# Substitutions in a nanobody directed at a ribonuclease P protein

A lone glutamate stands out in an otherwise basic site on the ribonuclease P protein component of an unclassified Spiroplasma. It projects from a helix beside strands bearing hydrophobic side chains. No binding measurements enter this document, and all structures and outcomes were computed.

Target sequence: MKNSRIIKKNYEFEKIITKKNFLKNQSFVIYSIKNNENILKYGISVSKKNWKAWERNKIKRQVRSIIWEYIKTSENHSVDIIVMVRKEFEKKSFNENTNEFIKLVNKLRK

Starting nanobody: QVKLEESGGGLVQAGGSLRLSCAASGSLSDIKSIGWFRQAPGKEREFVADIFLVSGGTYYADSVKGRFTIYRDNYKNTVYLQMNSLKPEDTAVYYCNAIDYPEGEQYWGQGTQVTVSS

Co-folded model of the target and the binder:
């Protein structure tokens, strides 16, 4: 089956962001909306204000890796999320940012 | 810094109409959307409508679709909420909201009271 977890279209981002349901820590702002599909769907947003194109691509790859590590080790969520990357992300290690992500997404289960 | 000022609230009979205004000022270049939430006494603040400034996309809560219309005036940095066919359950304080992308910061106005009498 094709990977249906990735949110790419602009209007899909807007539908999630418009609900203004978010959690925030040093590394991430995560907007979310529940879905009925028993999977975690995700989109990633990295600012042009803070980073050049090559930096944004590197950050997106790192965030995708963090998200897939979470998906592999956790029960399925029925949630769509938009992961926005804050400037402090670059000051933390991959493991630190993984922990920051897990912390936020686990709050969504509750 | 972004400042939002609401106006246009008031008392109206059921079935009537009101237009709310949200005048935005300050550093607007990073604002992605401006929209409206409302809060009735004893209830949580709920989403009403949103407009995304670059795409022009508009989004509505199911409870207001077909009755409310959100639109903007680019020249005045003002977003409007036209509320038609008002019902007593629309009674609430209406708050203007803006979201700053990429940091996800949100800005809120002071609110304007809308009261719909039967």
């Amino acid at each position: 089956m094709k990977n249906s977890r990735i949110i790419k279209k602009n209007y899909e981002f807007e539908k999630i962001i418009t609900k203004k349901n978010f959690l925030k820590n040093q590394s991430f702002v995560i907007y979310s909306i529940k879905n009925n599909e028993n999977i975690l769907k995700y989109g990633i947003s990295v600012s042009k204000k803070n980073w050049k194109a090559w930096e944004r691509n590197k950050i997106k790859r790192q965030v995708r890796s963090i998200i897939w590590e979470y998906i592999k080790t956790s029960e399925n969520h029925s949630v769509d999320i938009i992961v926005m990357v804050r400037k402090e992300f670059e000051k933390k290690s991959f493991n630190e940012n993984t922990n920051e992500f897990i912390k936020l997404v686990n709050k969504l289960r509750k | 810094q972004v400042k939002l000022e609401e106006s246009g609230g008031g008392l109206v009979q059921a079935g009537g109409s009101l237009r709310l205004s949200c005048a935005a000022s300050g550093s607007l270049s990073d604002i992605k959307s401006i929209g409206w939430f409302r809060q009735a006494p004893g209830k949580e603040r709920e989403f009403v409508a949103d407009i995304f400034l670059v795409s022009g996309g508009t989004y509505y809560a199911d409870s207001v679709k077909g009755r409310f219309t959100i639109y903007r005036d680019n020249y005045k940095n003002t977003v409007y909420l036209q509320m038609n066919s008002l019902k007593p359950e629309d009674t609430a304080v209406y708050y203007c909201n803006a979201i700053d992308y990429p940091e996800g910061e949100q800005y809120w106005g002071q609110g304007t009271q809308v009261t719909v009498s039967s």

Numbering is sequential along each chain rather than by an antibody scheme. Substitutions always refer to the nanobody, and each variant was built from, and compared with, the best design so far.

## Variant 1

D30E/F52L/Y59G altered CDR1 Asp30, which paired with target Lys49, and CDR2 Phe52 and Tyr59, which lay against the target helix at Glu14 and Thr18. The combination was predicted to be strongly detrimental to binding. No reliable pose emerged, possibly because both rings were removed from the helix.

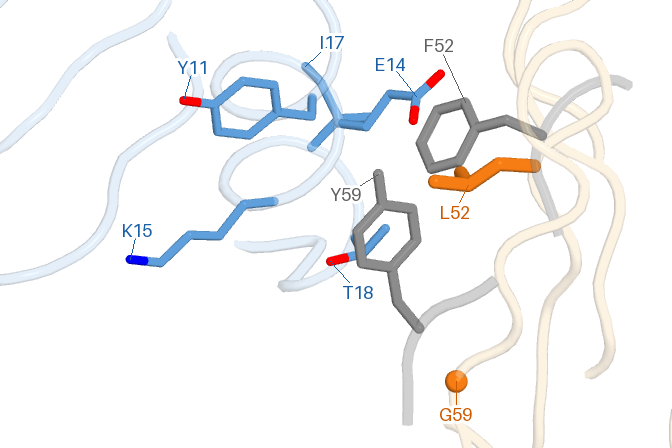
F52L/Y59G near target Glu14 and Thr18, with old side chains gray, new ones orange and target residues blue. Only one of the repeated predictions is pictured each time, with dashes for its possible hydrogen bonds; the description keeps to bonds found in a majority of the models.

## Variant 2

F52W/Y59F/I99M changed the same two rings and CDR3 Ile99, which touched target Lys20 and Tyr31. When these were modeled, the complex was stabilized, and all were carried forward. Trp52 added a hydrogen bond to target Thr18, and Met99 reached Ile17. Phe59 kept its packing but lacked tyrosine's hydrogen bond to Glu14. Individual contributions could not be separated.

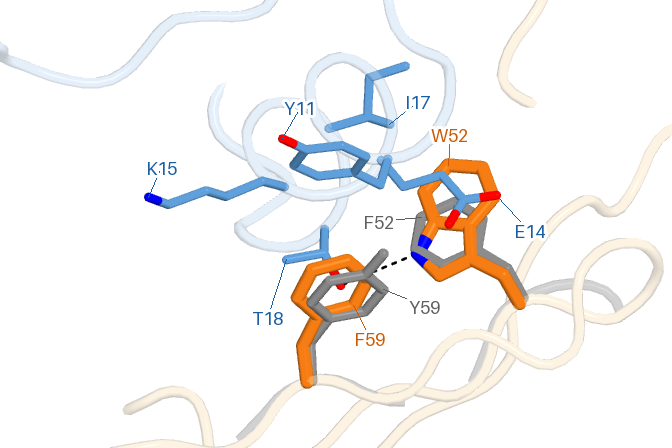
Y59F/F52W beside target Glu14, Ile17 and Thr18.

## Variant 3

W52R/F59Y/E103N replaced both helix-facing rings and CDR3 Glu103, which formed a salt bridge with target Arg86. Against the best design so far, the variant was predicted to bind far more weakly. It could not be placed reliably, leaving the cause unresolved.

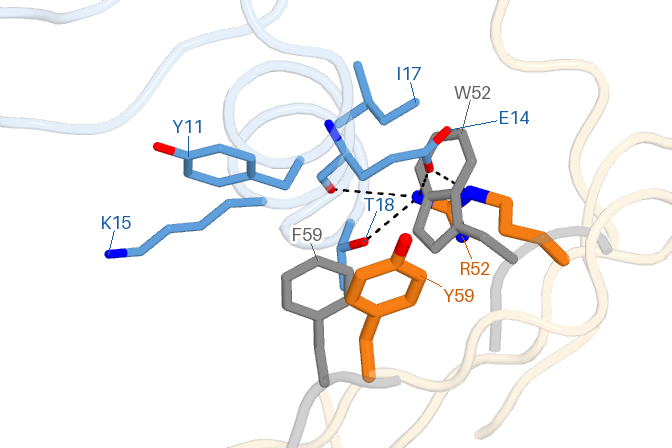
W52R/F59Y beside target Glu14, Lys15 and Thr18.

## Variant 4

S55D/E105A changed CDR2 Ser55, hydrogen-bonded to target Glu14, and CDR3 Glu105, which grazed Lys24. Once both were made, the predicted interaction was severely undermined. No dependable pose remained. Repulsion between Asp55 and target Glu14 was plausible, although the alanine may have contributed.

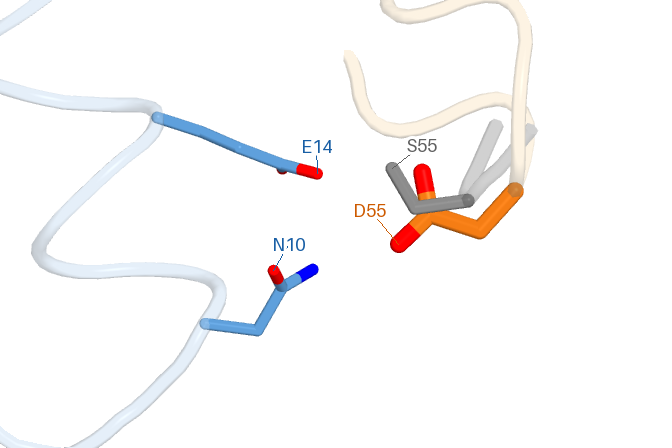
S55D near target Asn10 and Glu14, with the variant laid onto the earlier design's pose.

## Variant 5

F59M exchanged the ring resting on target Glu14, Lys15 and Thr18 for a flexible chain. It yielded a much looser predicted binder, with no trustworthy pose. Because methionine is also hydrophobic, this single substitution suggested that the flat, rigid ring mattered.

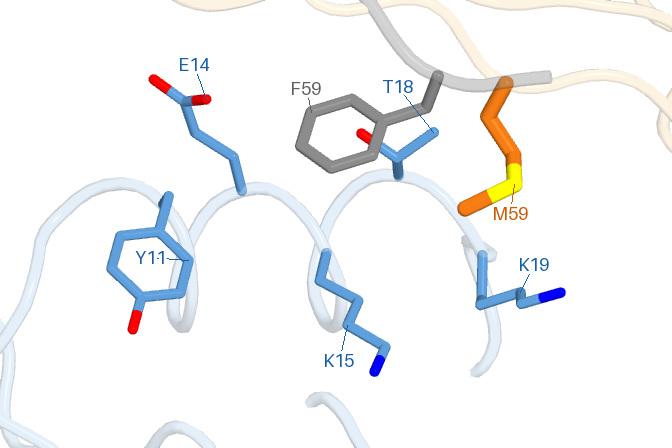
F59M beside target Glu14, Lys15 and Thr18.

## Variant 6

W52R/F59Y revisited the two rings on the target helix, this time leaving Glu103 intact. The pair was predicted to be highly detrimental, again without a reliable pose. E103N was therefore not needed for such a loss. Since the starting design accommodated Tyr59, Arg52 was the likelier cause.

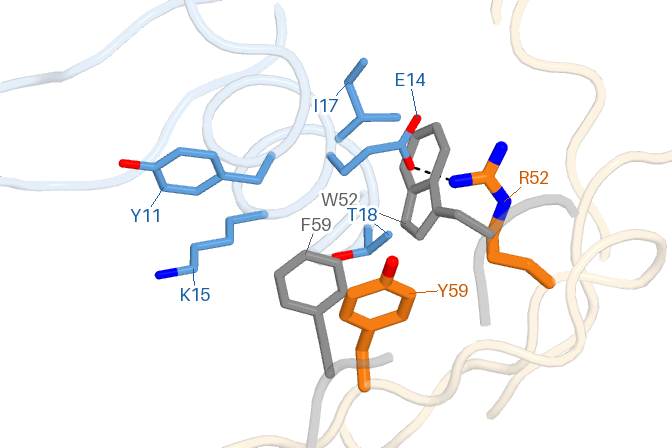
W52R/F59Y near target Glu14, Ile17 and Thr18.

## Variant 7

G57S added a side chain to CDR2 where glycine only brushed target Glu14. The modeled complex was stabilized, and the substitution was retained. Ser57 hydrogen-bonded to Glu14, probably helping by giving the carboxylate another small, neutral donor alongside Ser55.

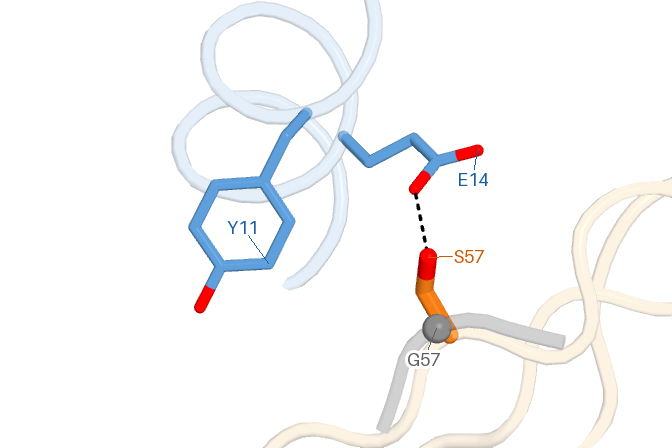
G57S beside target Tyr11 and Glu14.

## Variant 8

P102D/E103D altered CDR3 Pro102, in light contact with target Val29 and Met84, and Glu103, paired with Arg86. The variant was predicted to bind more tightly and became the best design so far. Asp103 formed salt bridges with both Lys49 and Arg86, whereas Asp102 made only glancing contacts. The added negative charge may have suited this basic patch.

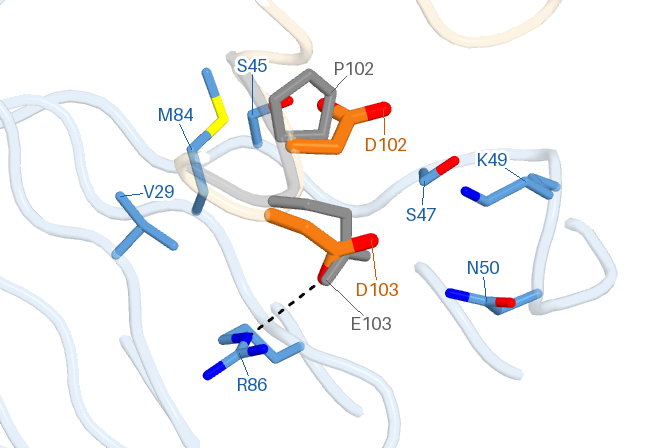
E103D/P102D near target Ser47, Lys49 and Arg86.

## Variant 9

D102L replaced the aspartate that skimmed target Val29, Ser45, Ser47, Met84 and Arg86. With it, the predicted interaction was weakened. Leu102 packed against Ser47, but this apparently did not compensate for losing a charge near Arg86.

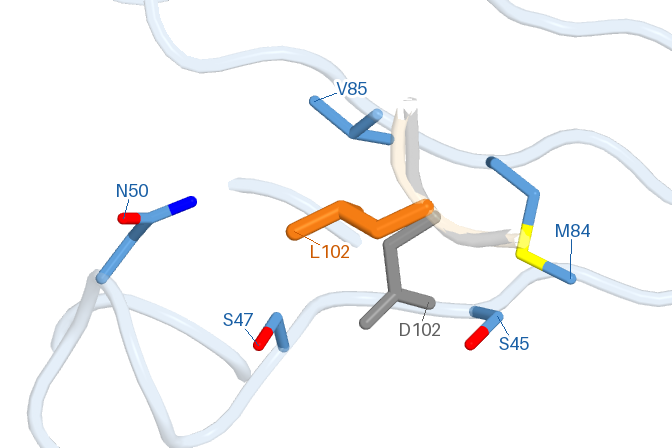
D102L beside target Ser45, Ser47 and Met84.

## Variant 10

W52Y/D103F changed Trp52, on target Glu14, Ile17 and Thr18, and Asp103, paired with Lys49 and Arg86. The result was a looser predicted binder. Tyr52 hydrogen-bonded to the helix backbone but no longer packed on Ile17, and Phe103 formed neither salt bridge. Either loss could have been responsible.

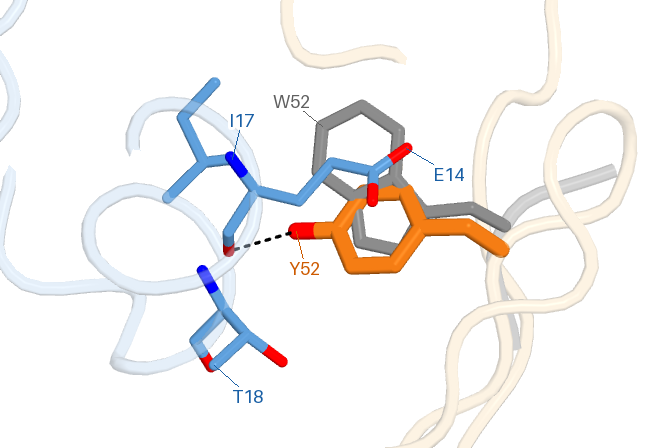
W52Y beside target Glu14, Ile17 and Thr18.

## Variant 11

W52Y/S55K/S57K replaced Trp52 and both serines that hydrogen-bonded to target Glu14. These substitutions were predicted to be very detrimental, and no credible pose was found. Although lysine complements glutamate in charge, the long chains may have fitted poorly or been repelled by the basic surroundings.

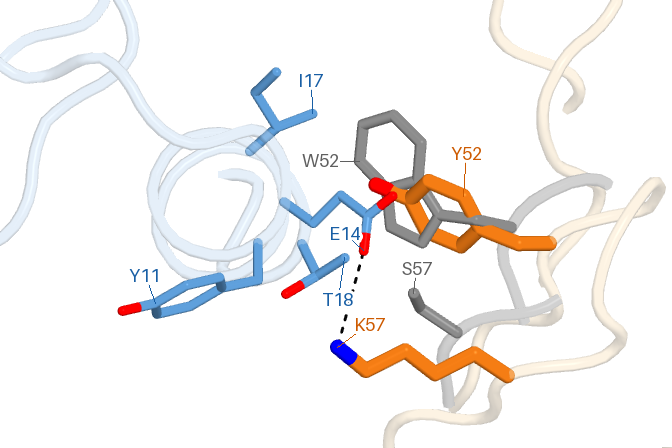
W52Y/S57K near target Tyr11, Glu14 and Thr18.

## Variant 12

S33D/D102M/G104M changed CDR1 Ser33, which grazed target Lys20, the lightly engaged Asp102, and Gly104, whose backbone bonded to Lys24. In the model, the complex was destabilized. Asp33 paired with Lys20, Met102 met Lys49, and Met104 packed on Val29, Tyr31 and Met84. However, nanobody Met99 lost its packing on Tyr31 and Tyr101 its backbone bond there, suggesting that added bulk displaced CDR3.

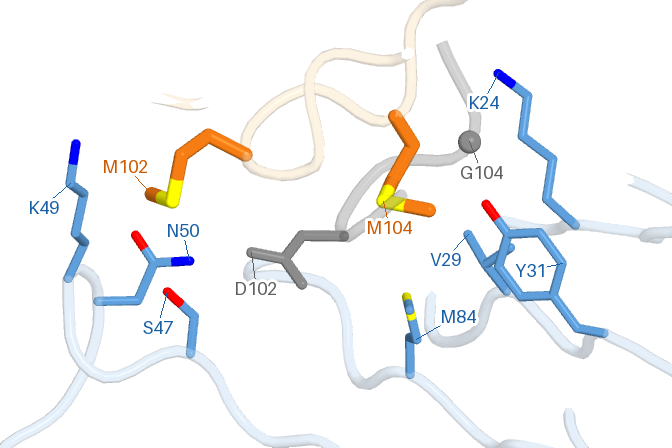
G104M/D102M near target Val29, Tyr31 and Lys49.

## Variant 13

D50H/G104N altered CDR2 Asp50, which bonded to target Thr18 and Lys20, and Gly104, beside Lys24. The variant was predicted to bind far more weakly and lacked a reliable pose. Loss of the Lys20 salt bridge or crowding at position 104 could have explained this.

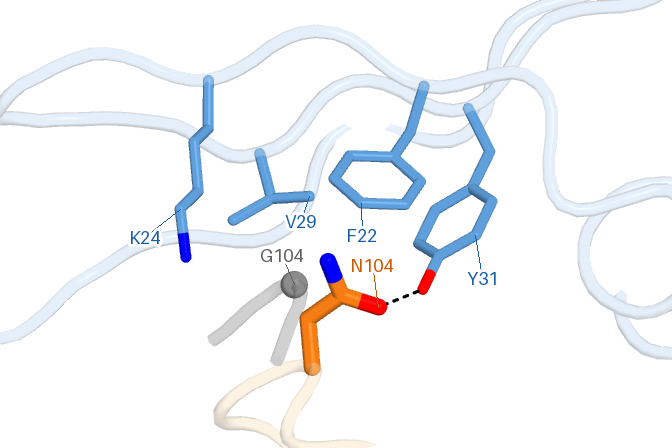
G104N beside target Phe22, Lys24 and Tyr31.

## Variant 14

W52F/Y101I changed Trp52, on the target helix, and CDR3 Tyr101, which by then lay against Ile17, Lys20 and Tyr31. Together they strengthened the predicted interaction and were carried forward. Phe52 packed on Glu14, Ile17 and Thr18 without tryptophan's hydrogen bond. Ile101 contacted Ile17, Tyr31 and Met84 and kept the backbone bond to Tyr31. Its branched side chain may have fitted this hydrophobic patch better, although its effect was not isolated.

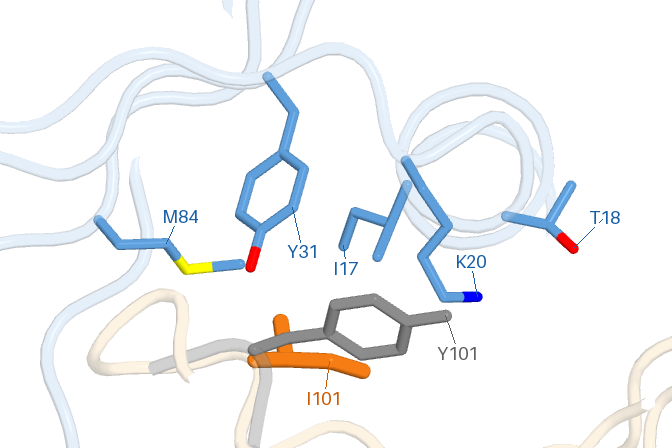
Y101I among target Ile17, Tyr31 and Met84.

## Variant 15

N97D/D103Y replaced CDR3 Asn97, at the edge of target Lys20, and Asp103, paired with Arg86. This yielded a predicted binder roughly equivalent to the best design so far, and it was not adopted. Asp97 gained a salt bridge to Lys20 while Tyr103 gave up the one to Arg86, so the effects may have canceled.

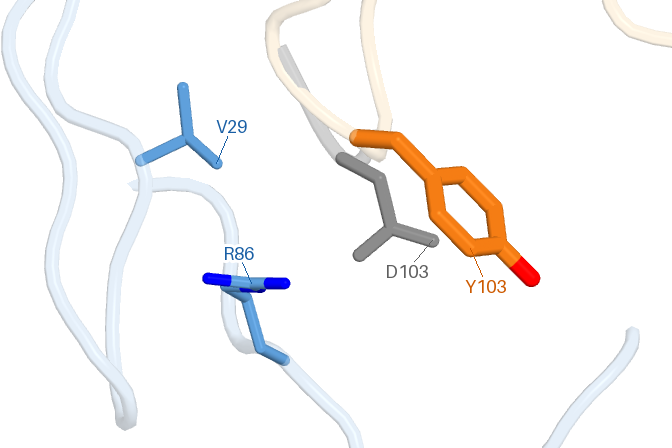
D103Y near target Val29 and Arg86.

## Variant 16

F59Y/D103F changed Phe59, on target Glu14, Lys15 and Thr18, and again Asp103, the partner of Arg86. The pair was predicted to be detrimental. Tyr59 regained its hydrogen bond to Glu14, but Phe103 lost both the salt bridge and the backbone bond to Lys24, probably the larger effect.

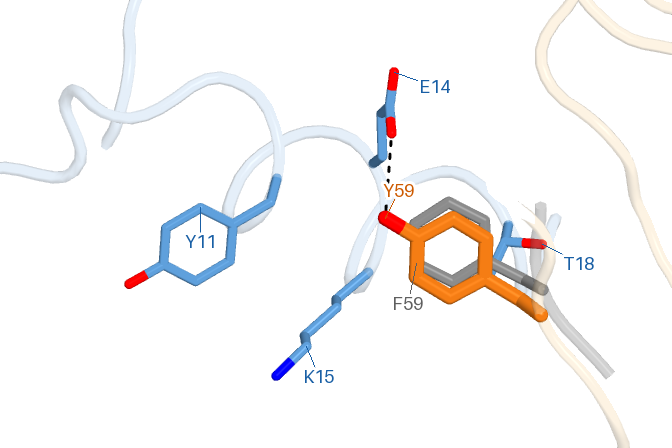
F59Y beside target Glu14, Lys15 and Thr18.

## Variant 17

F52R replaced the ring packed on target Glu14, Ile17 and Thr18. The modeled complex was greatly destabilized. Arg52 formed a salt bridge with Glu14 and a hydrogen bond to Thr18, but the packing disappeared, as did the hydrogen bonds from nanobody Asp50, Ser55 and Ser57. One new ion pair apparently could not replace that network.

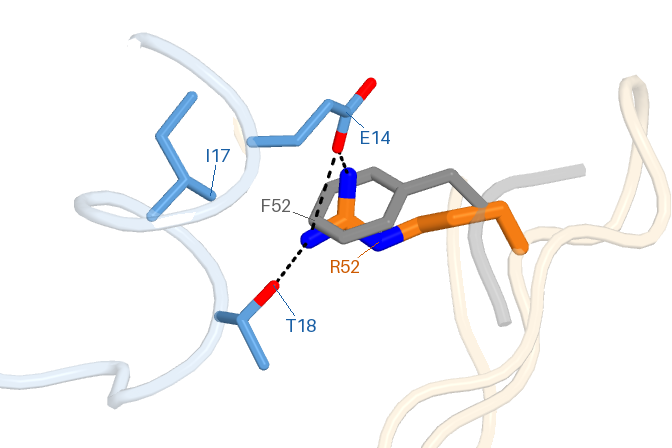
F52R beside target Glu14, Ile17 and Thr18.

## Final design

Variant 14 was the best overall, with a confidently modeled interface and far better predicted binding than the starting nanobody. It carried G57S/Y59F/I99M/Y101I/P102D/E103D, position 52 having returned to phenylalanine.

Final sequence: QVKLEESGGGLVQAGGSLRLSCAASGSLSDIKSIGWFRQAPGKEREFVADIFLVSGSTFYADSVKGRFTIYRDNYKNTVYLQMNSLKPEDTAVYYCNAMDIDDGEQYWGQGTQVTVSS

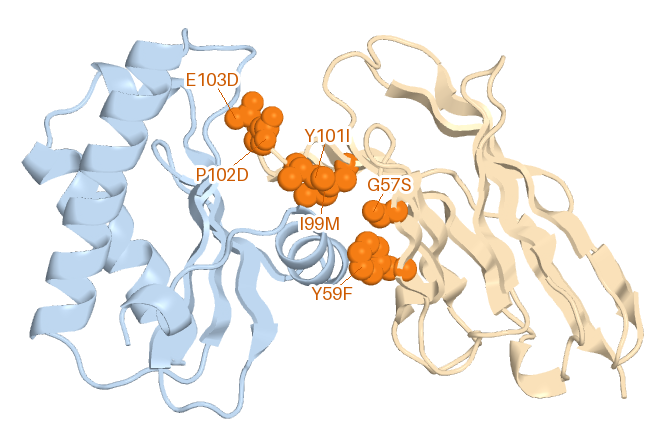
The final complex, with the target pale blue, the nanobody pale orange and side chains differing from the start as orange spheres.

## What the predictions favor

On the target helix, the predictions favored aromatic rings at nanobody positions 52 and 59, with small hydroxyl side chains at 55 and 57 donating hydrogen bonds to target Glu14. Hydrophobic Met99 and Ile101 suited the neighboring patch of target Ile17, Phe22, Tyr31 and Met84.

Acidic nanobody residues complemented the basic rim: Asp30 paired with target Lys49, Asp50 with Lys20, Asp103 with Arg86 and Glu105 with Lys24. Aspartate was also preferred to leucine at 102.

The clearest substitutions to avoid were arginine at 52 and methionine at 59. Charged residues at 55 or 57, phenylalanine at 103, and replacements of Asp50 or Gly104 appeared only in poorer variants, though always with other changes. New contacts alone did not ensure better predicted binding, particularly when existing packing and hydrogen bonds were lost.